Side-chain preferences of a nanobody directed at a Rieske domain

The target is a Rieske 2Fe-2S domain-containing protein from Myxococcota, possibly a single domain of it.

Target sequence: MPLRVRVCRIADVPVGEIRAFTVRGVTWPVIVVYVDGELVAVPGVCPHEDVALADGYLDGQAIICPAHAYRFDLHTGRCRHDAGLELRRYPITVIGDEIWVDLL

Starting nanobody (VHH) sequence: EVQLVESGGGLVQPGGSLTLSCAASGSTISIYTMAWYRQAPGKKRELVAGIFRSGTAVYMDSVKGRFTISRDNAKNSVYLQMNSLRAEDTAVYYCAAKLPGRGYSGFQYWGQGTLVTVSS

A model of the two together, with the target as the first chain:
Amino acid sequence: MPLRVRVCRIADVPVGEIRAFTVRGVTWPVIVVYVDGELVAVPGVCPHEDVALADGYLDGQAIICPAHAYRFDLHTGRCRHDAGLELRRYPITVIGDEIWVDLL
Amino acid sequence: EVQLVESGGGLVQPGGSLTLSCAASGSTISIYTMAWYRQAPGKKRELVAGIFRSGTAVYMDSVKGRFTISRDNAKNSVYLQMNSLRAEDTAVYYCAAKLPGRGYSGFQYWGQGTLVTVSS
């Protein structure tokens, strides 16, 4: 069974920005972001380096990591610069006004 | 706390060049991630180029190879060298700054903008 955790309220998610949410019992925060009007949840850590993705840039559908400016597509999780890297996407469940994610 | 003032905008023909400057005061830019954004009439503000504290630069695809962002912490300034300008580059250009480590990507400090017009 997936580990499902409450991350934030829908109203907490900024439009056009990345916000990382601290989740109890989870080492790295969870980022929740809008992409083309749809909610996407990803780990708050770069899959290439141990750096905070919220310190980078949001550029259209891509998140840009601050360490080496690697670009990860938020729809697919694919890295433009290294096909062996993927930004994992957490499945989202909306319960009322709350956003829950499956960490497994 | 940081105040940002852009300069260097103007009218230029296609294929021409301009250098935009962003002078900072009230705080040193060495602690900030810096960026240039632009907004064309009727369009959303978009990231043009960014530069991290490390000096690593990022560019939108349509300007890569034509624009160069740089920072000079000693002069407390950020620059955008724009070469091979096109009509599509016409916009108000904004300098922006943010402090990293805040858990969000949004820029907190913005200049008032400088107009770049590229016309033939």
């Amino acid at each position: 069974m997936p580990l499902r955790v409450r991350v934030c309220r829908i109203a907490d998610v900024p439009v056009g920005e990345i916000r990382a949410f601290t989740v109890r019992g989870v080492t790295w925060p969870v980022i929740v972001v809008y992409v083309d009007g749809e909610l996407v949840a990803v780990p708050g850590v770069c899959p290439h380096e141990d750096v905070a993705l919220a310190d980078g840039y949001l550029d259209g559908q891509a998140i840009i990591c601050p360490a080496h400016a690697y670009r990860f597509d938020l729809h697919t999780g694919r890295c433009r610069h290294d096909a062996g890297l993927e930004l994992r996407r957490y499945p989202i469940t909306v319960i009322g006004d709350e956003i829950w994610v499956d960490l497994l | 706390e940081v105040q940002l003032v852009e300069s260097g905008g103007g009218l230029v023909q296609p294929g021409g060049s301009l250098t935009l400057s962003c002078a900072a005061s009230g705080s040193t830019i060495s602690i900030y991630t810096m960026a240039w954004y632009r907004q064309a009439p009727g369009k959303k503000r978009e990231l043009v180029a960014g530069i991290f504290r490390s000096g690593t630069a990022v560019y939108m695809d349509s300007v890569k190879g034509r624009f160069t962002i740089s920072r000079d912490n000693a002069k407390n300034s950020v620059y955008l060298q724009m070469n091979s300008l096109r009509a599509e580059d016409t916009a108000v250009y904004y300098c922006a700054a943010k402090l990293p480590g805040r858990g969000y990507s949004g820029f907190q400090y913005w200049g008032q903008g400088t107009l770049v017009t590229v016309s033939s």

The site spans target residues Ala54 to Asp59, together with Val15, Glu17 to Ala20, Ile64 to Ala69, Arg71 and Arg80. Numbering is sequential along each chain and follows no antibody scheme. All structures and binding effects described here are computed, not measured.

1. The first design carries Thr56Glu/Tyr104Ile. Binder Thr56, in CDR2, grazes target Ala67, His68 and Ala69, while Tyr104, in CDR3, rests against target Arg19. The model predicts greatly impaired binding relative to the start. No reliable pose emerges, and neither swap can be blamed alone.

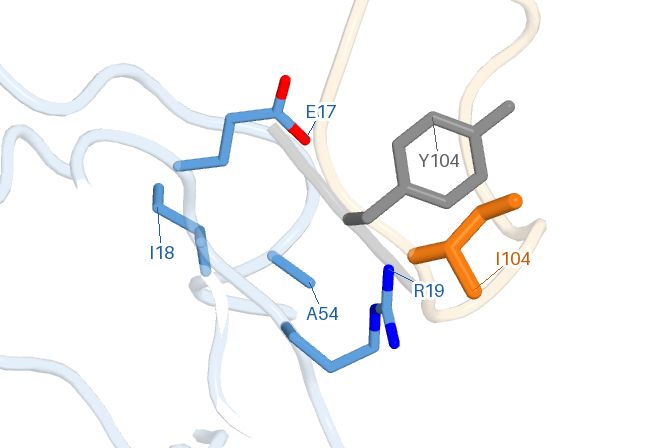
Tyr104Ile, with the old side chain gray, the new one orange, and target Glu17, Ile18, Arg19 and Ala54 blue. Each close-up shows one of several predicted models, with close polar atoms joined by dashes; a bond that most other predictions lack is treated as absent in the text.

2. Tyr59Trp/Gly101Phe alters a CDR2 tyrosine that brushes target Arg71 and a CDR3 glycine whose backbone hydrogen-bonds to target Asp55. This binder is predicted to be far looser than the starting design. Its placement is uncertain, but the loop may need glycine's flexibility to reach Asp55.

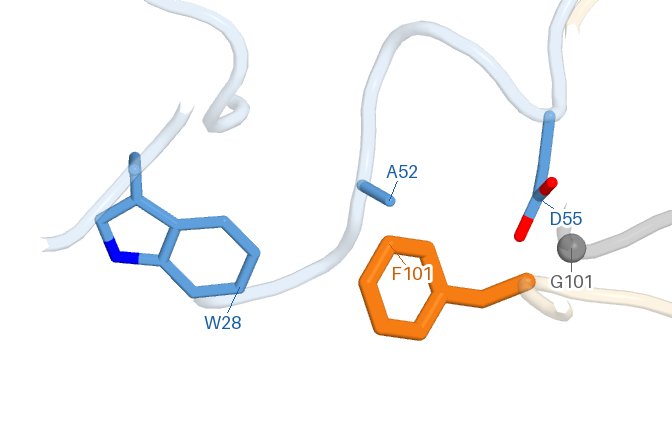
Gly101Phe beside target Trp28, Ala52 and Asp55.

3. Phe52Leu/Tyr104Phe changes two binder rings: Phe52, in CDR2, covers target Gly56, Tyr57 and Pro66, and Tyr104 lies on target Arg19. Against the start, the prediction is much worse. Without a dependable pose, the lost ring and the lost hydroxyl both remain possible causes.

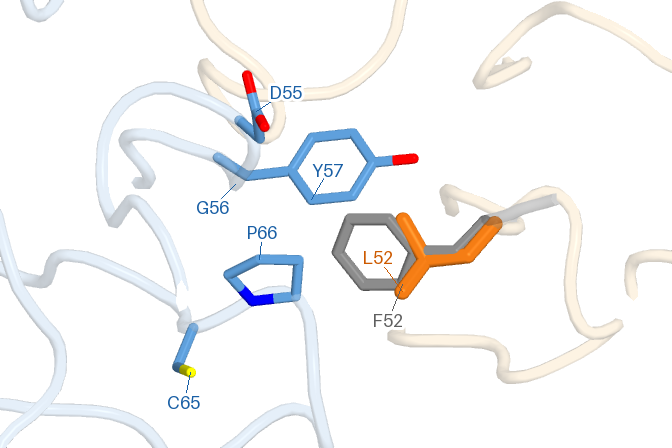
Phe52Leu, overlaid on the earlier pose, near target Gly56, Tyr57 and Pro66.

4. Ser105Gly removes a CDR3 side chain that touches target Ile18; the serine also makes two hydrogen bonds to that residue's backbone. Should the binder carry this swap, its affinity is expected to rise, and the swap is kept. Gly105 only grazes target Ile18 and Ala54. Binder Lys98 now bonds to the backbone of target Ala54 instead of Asp55, while leaning on Asp55. Binder Leu47 gains contact with target Asp59, and Gly103 loses its backbone bond to target Ala20. Glycine may let the loop settle more favorably.

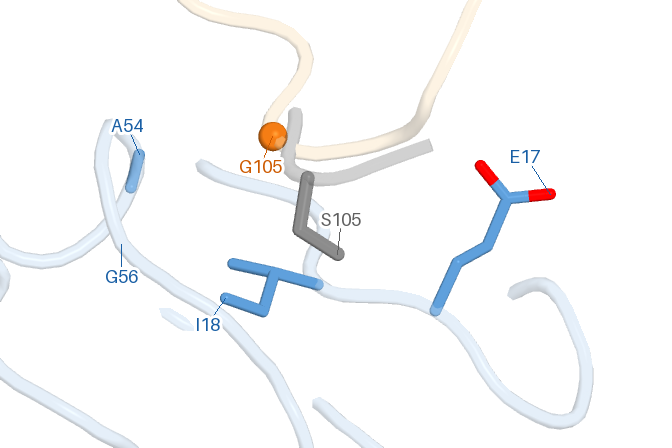
Ser105Gly beside target Glu17, Ile18, Ala54 and Gly56.

5. Tyr104Glu replaces a residue that now shares a backbone hydrogen bond with target Ala20. Modelled binding is impaired relative to the best design so far. Glu104 holds no stable contact, which suggests that a charge complementary to nearby target Arg19 cannot substitute for tyrosine.

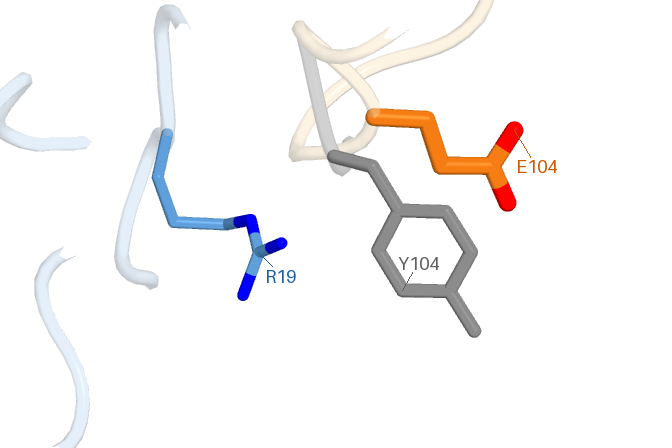
Tyr104Glu beside target Arg19.

6. Lys98Tyr replaces the CDR3 lysine that bonds to the backbone of target Ala54 and Gly56 and leans on Asp55. The binder is predicted to be much looser than the best design so far. It cannot be placed reliably, plausibly because a rigid phenol cannot mimic an ammonium group bridging backbone carbonyls.

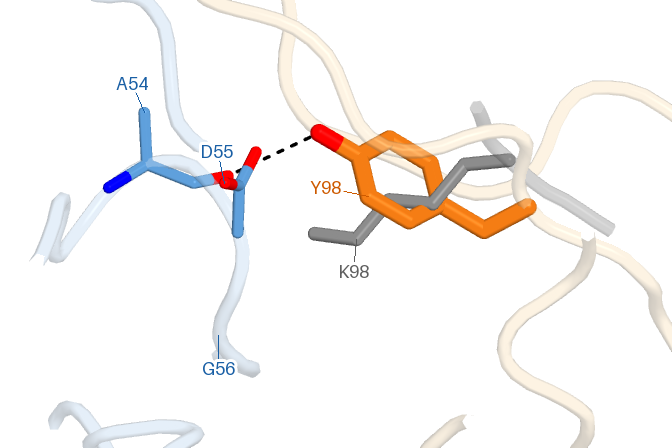
Lys98Tyr beside target Ala54, Asp55 and Gly56.

7. Pro100Asn/Phe107Tyr alters CDR3 residues that rest on target Asp55 and Tyr57, respectively. Compared with the best design so far, the computed result is far worse. The pose is unresolved; either lost proline rigidity or an added hydroxyl beside Tyr57 could be responsible.

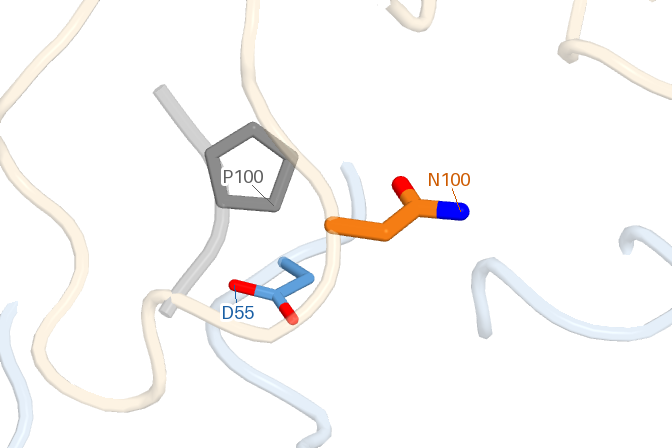
Pro100Asn beside target Asp55.

8. Thr33Val/Tyr104Phe removes hydroxyls from CDR1 Thr33, which contacts target Tyr57, and from Tyr104, whose backbone pairs with target Ala20. With both swaps, affinity is expected to fall sharply. No trustworthy pose results. Since both shapes are nearly conserved, at least one hydroxyl probably matters.

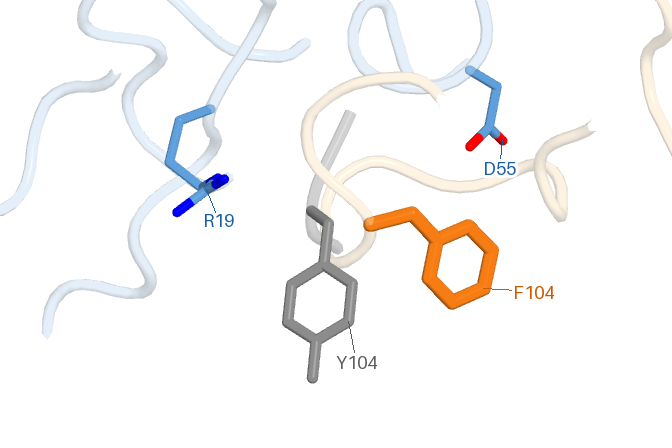
Tyr104Phe, overlaid on the earlier pose, near target Arg19 and Asp55.

9. Arg53Val/Arg102Ser replaces arginines in CDR2 and CDR3, neither in steady contact with the target. The model predicts improved binding, and both swaps are carried forward. The new residues make no lasting contact either, so contacts do not explain the gain.

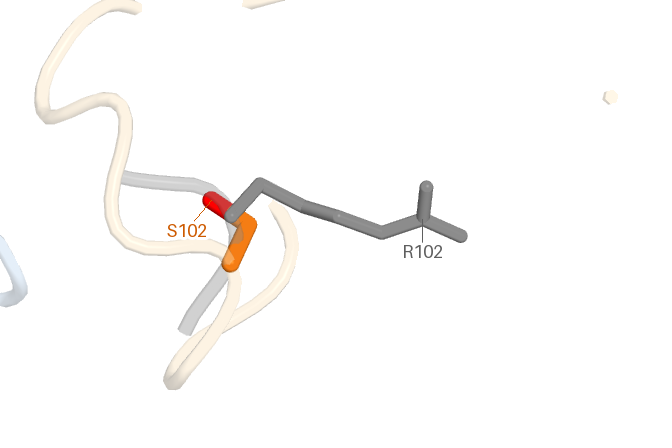
Arg102Ser, with no target residue close enough to be drawn.

10. Tyr59Ser/Gly103Phe changes Tyr59, now bonded through its backbone to target Arg71, and a CDR3 glycine that skims target Ala20. The binder is predicted to be on par with the best design so far, and neither swap is kept. Ser59 retains the bond, while Phe103 pairs with the Ala20 backbone and lies against target Ala20 and Thr22. Binder Met60 and Asp61 also gain contacts, but losses at Leu47 and Lys98 may cancel the benefit.

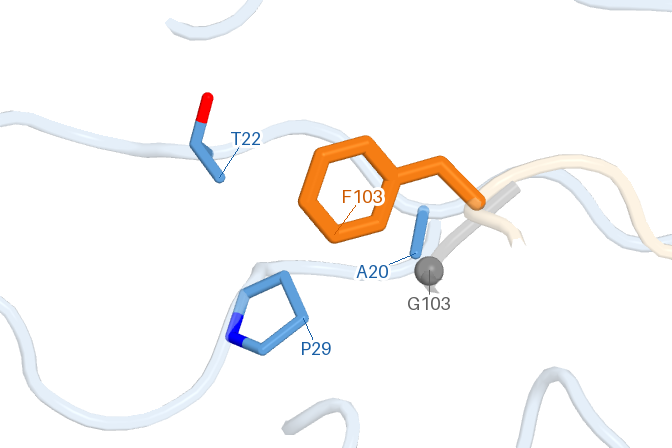
Gly103Phe beside target Ala20, Thr22 and Pro29.

11. Lys98Arg/Gly105Leu enlarges the lysine bridging target Ala54 and Gly56 and the glycine beside target Ile18 and Ala54. Against the best design so far, the prediction is much worse. No credible pose is found; as both positions adjoin Ala54, crowding is a reasonable guess.

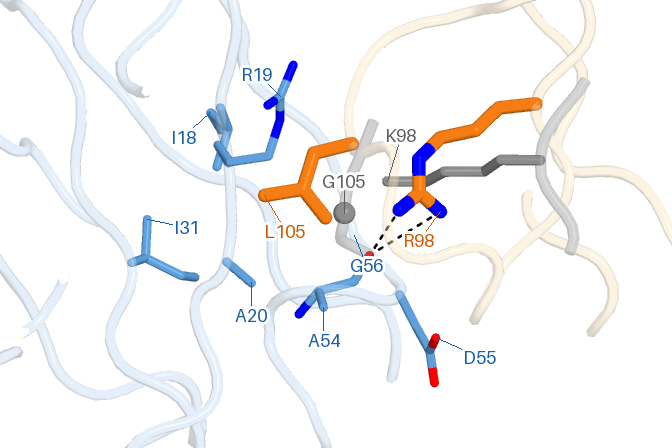
Lys98Arg/Gly105Leu near target Ile18 to Ala20 and Ala54 to Gly56.

12. Gly105Ala adds one methyl group where the binder lightly touches target Ile18 and Ala54. Should the binder carry it, predicted affinity drops steeply. The pose becomes uncertain. Size alone is an incomplete explanation, since the larger serine was accommodated at the start; perhaps its hydrogen bonding partly repaid the cost of a side chain.

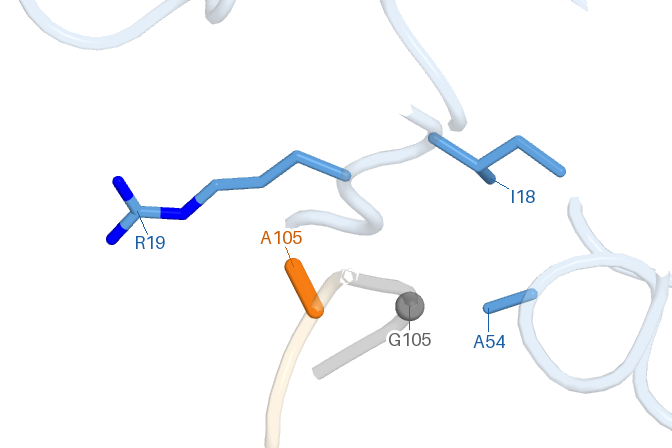
Gly105Ala beside target Ile18, Arg19 and Ala54.

13. Phe52Leu/Val53Arg replaces the ring covering target Gly56, Tyr57 and Pro66 and restores arginine at a position without stable contact. The model indicates impaired binding. Leu52 keeps Tyr57 and Pro66 but loses Gly56, and Arg53 remains unengaged. Reduced coverage, the returning arginine or both may be responsible.

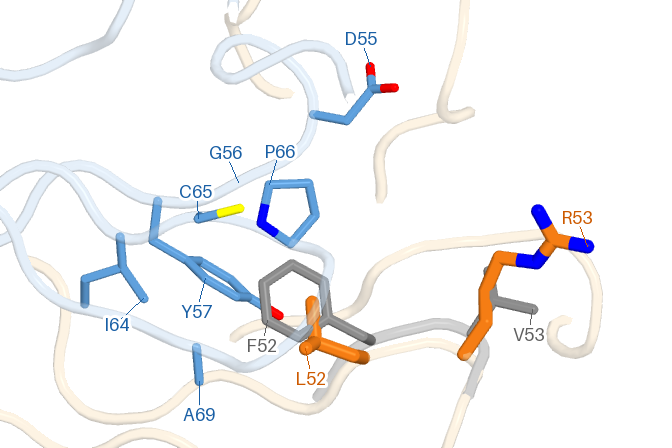
Phe52Leu/Val53Arg near target Gly56, Tyr57 and Pro66.

14. Ala35Met/Phe52Met changes a CDR1 alanine that just reaches target Tyr57, along with the ring over target Gly56, Tyr57 and Pro66. Predicted binding is far looser than for the best design so far. No pose is well supported. Met35 may crowd Tyr57, or Met52 may lack the flat face this patch suits.

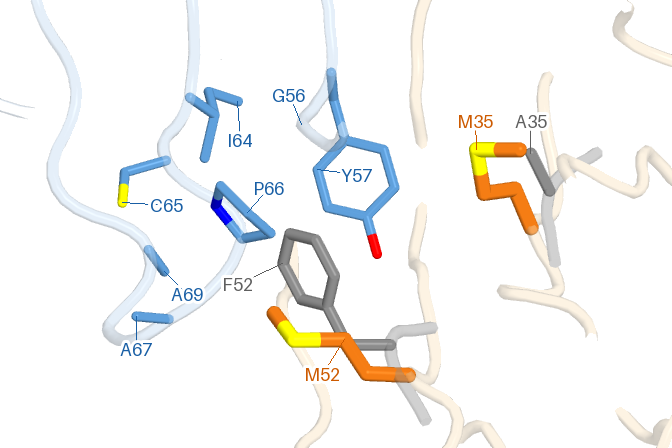
Ala35Met/Phe52Met near target Gly56, Tyr57, Ile64 and Pro66.

15. Met34Leu/Thr56Ile alters a CDR1 residue whose backbone bonds to target Tyr57 and a threonine that grazes target Ala69. Relative to the best design so far, the prediction is better, and both swaps are kept. Leu34 preserves the bond, and Ile56 lightly touches target Ala67, His68 and Ala69. These small differences do not clearly explain the gain or assign it to either swap.

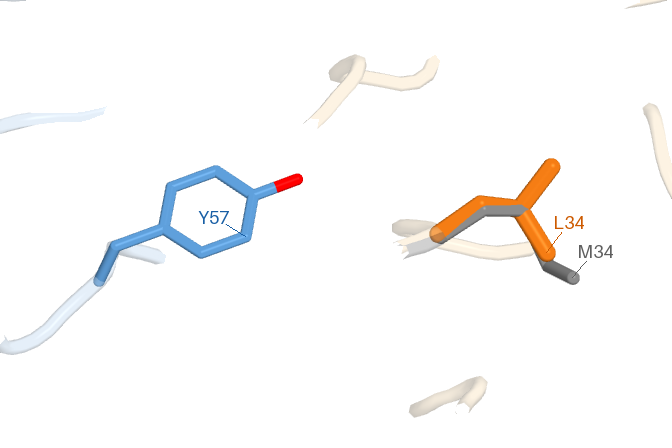
Met34Leu beside target Tyr57.

16. Ile51Leu changes a CDR2 residue that also bonds to target Tyr57 through its backbone. With this swap, affinity is expected to hold roughly steady, so Ile51 stays. The bond persists, presumably because it depends little on side-chain branching.

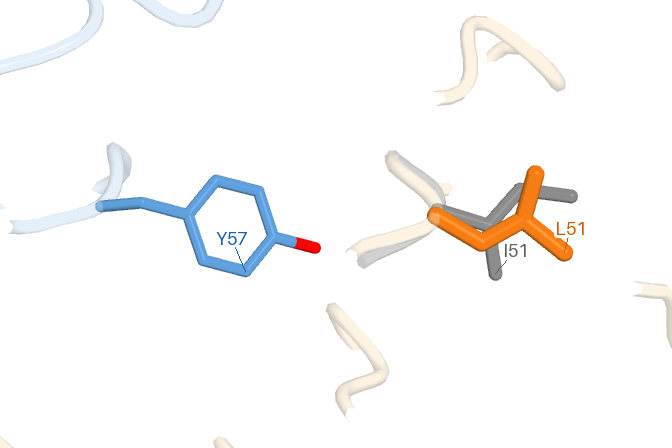
Ile51Leu beside target Tyr57.

17. Thr33Tyr/Gly105Val enlarges the threonine against target Tyr57 and the glycine near target Ile18 and Ala54. Modelled binding is severely impaired. There is no reliable pose, in keeping with the poor tolerance of alanine at position 105, although Tyr33 may contribute.

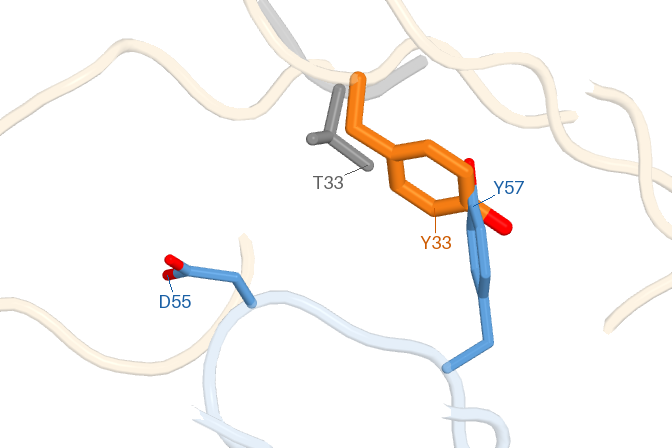
Thr33Tyr, overlaid on the earlier pose, near target Asp55 and Tyr57.

18. Gly50Asn/Tyr104Phe changes a CDR2 glycine that brushes target Tyr57, and Tyr104, which now rests on and hydrogen-bonds to target Arg19 while pairing with the Ala20 backbone. The binder is predicted to be much looser than the best design so far. Its placement is unresolved; crowding at Tyr57 or loss of the Arg19 bond could account for this.

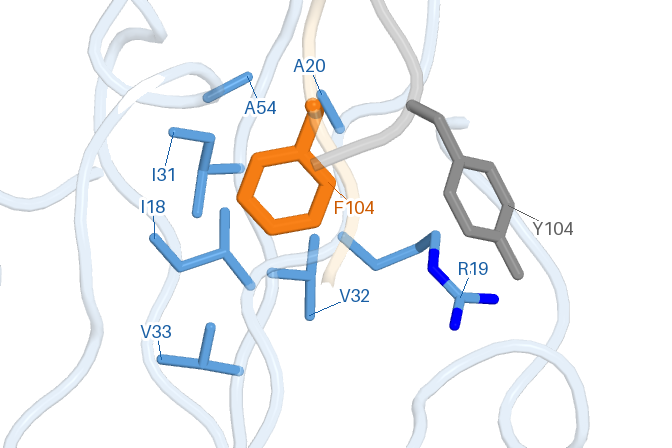
Tyr104Phe, overlaid on the earlier pose, near target Ile18, Arg19 and Ala20.

The best design overall is design 15, which carries Met34Leu/Arg53Val/Thr56Ile/Arg102Ser/Ser105Gly. It is predicted to bind far better than the start, with a confidently modelled interface.

Final sequence: EVQLVESGGGLVQPGGSLTLSCAASGSTISIYTLAWYRQAPGKKRELVAGIFVSGIAVYMDSVKGRFTISRDNAKNSVYLQMNSLRAEDTAVYYCAAKLPGSGYGGFQYWGQGTLVTVSS

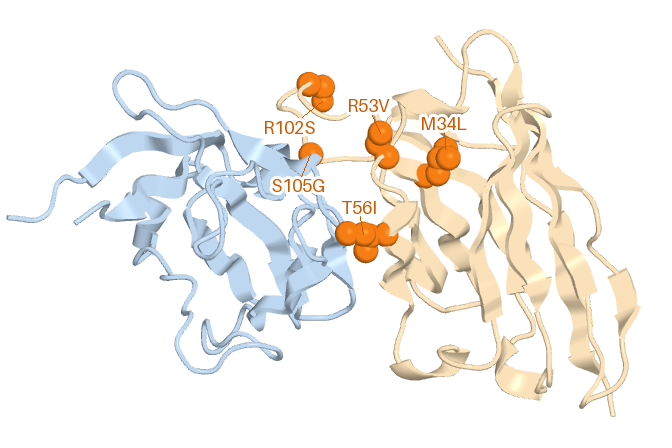
The final complex, with the target pale blue, the binder pale orange and side chains that differ from the start as orange spheres.

The predictions favor a binder that surrounds target Tyr57 with Thr33, Leu47, Phe52, Val58 and Phe107, and bonds to it through the backbone at positions 34 and 51, where leucine is tolerated. In CDR3, they favor lysine at 98 for the target backbone at Ala54 and Gly56, Pro100 and Gly101 against target Asp55, tyrosine at 104 for target Arg19 and Ala20, and glycine at 105. Binder Arg45 and Asp61 add salt bridges to target Glu17 and Arg80, though neither is varied. Uncharged residues at 53 and 102 are favored as a pair, as are Leu34 and Ile56.

The clearest swaps to avoid are Lys98Tyr, Gly105Ala and, less severely, Tyr104Glu, each unfavorable alone. Evidence from paired swaps also argues against replacing Phe52, removing the Tyr104 hydroxyl, or adding bulk at binder positions 33, 35 and 50 around target Tyr57.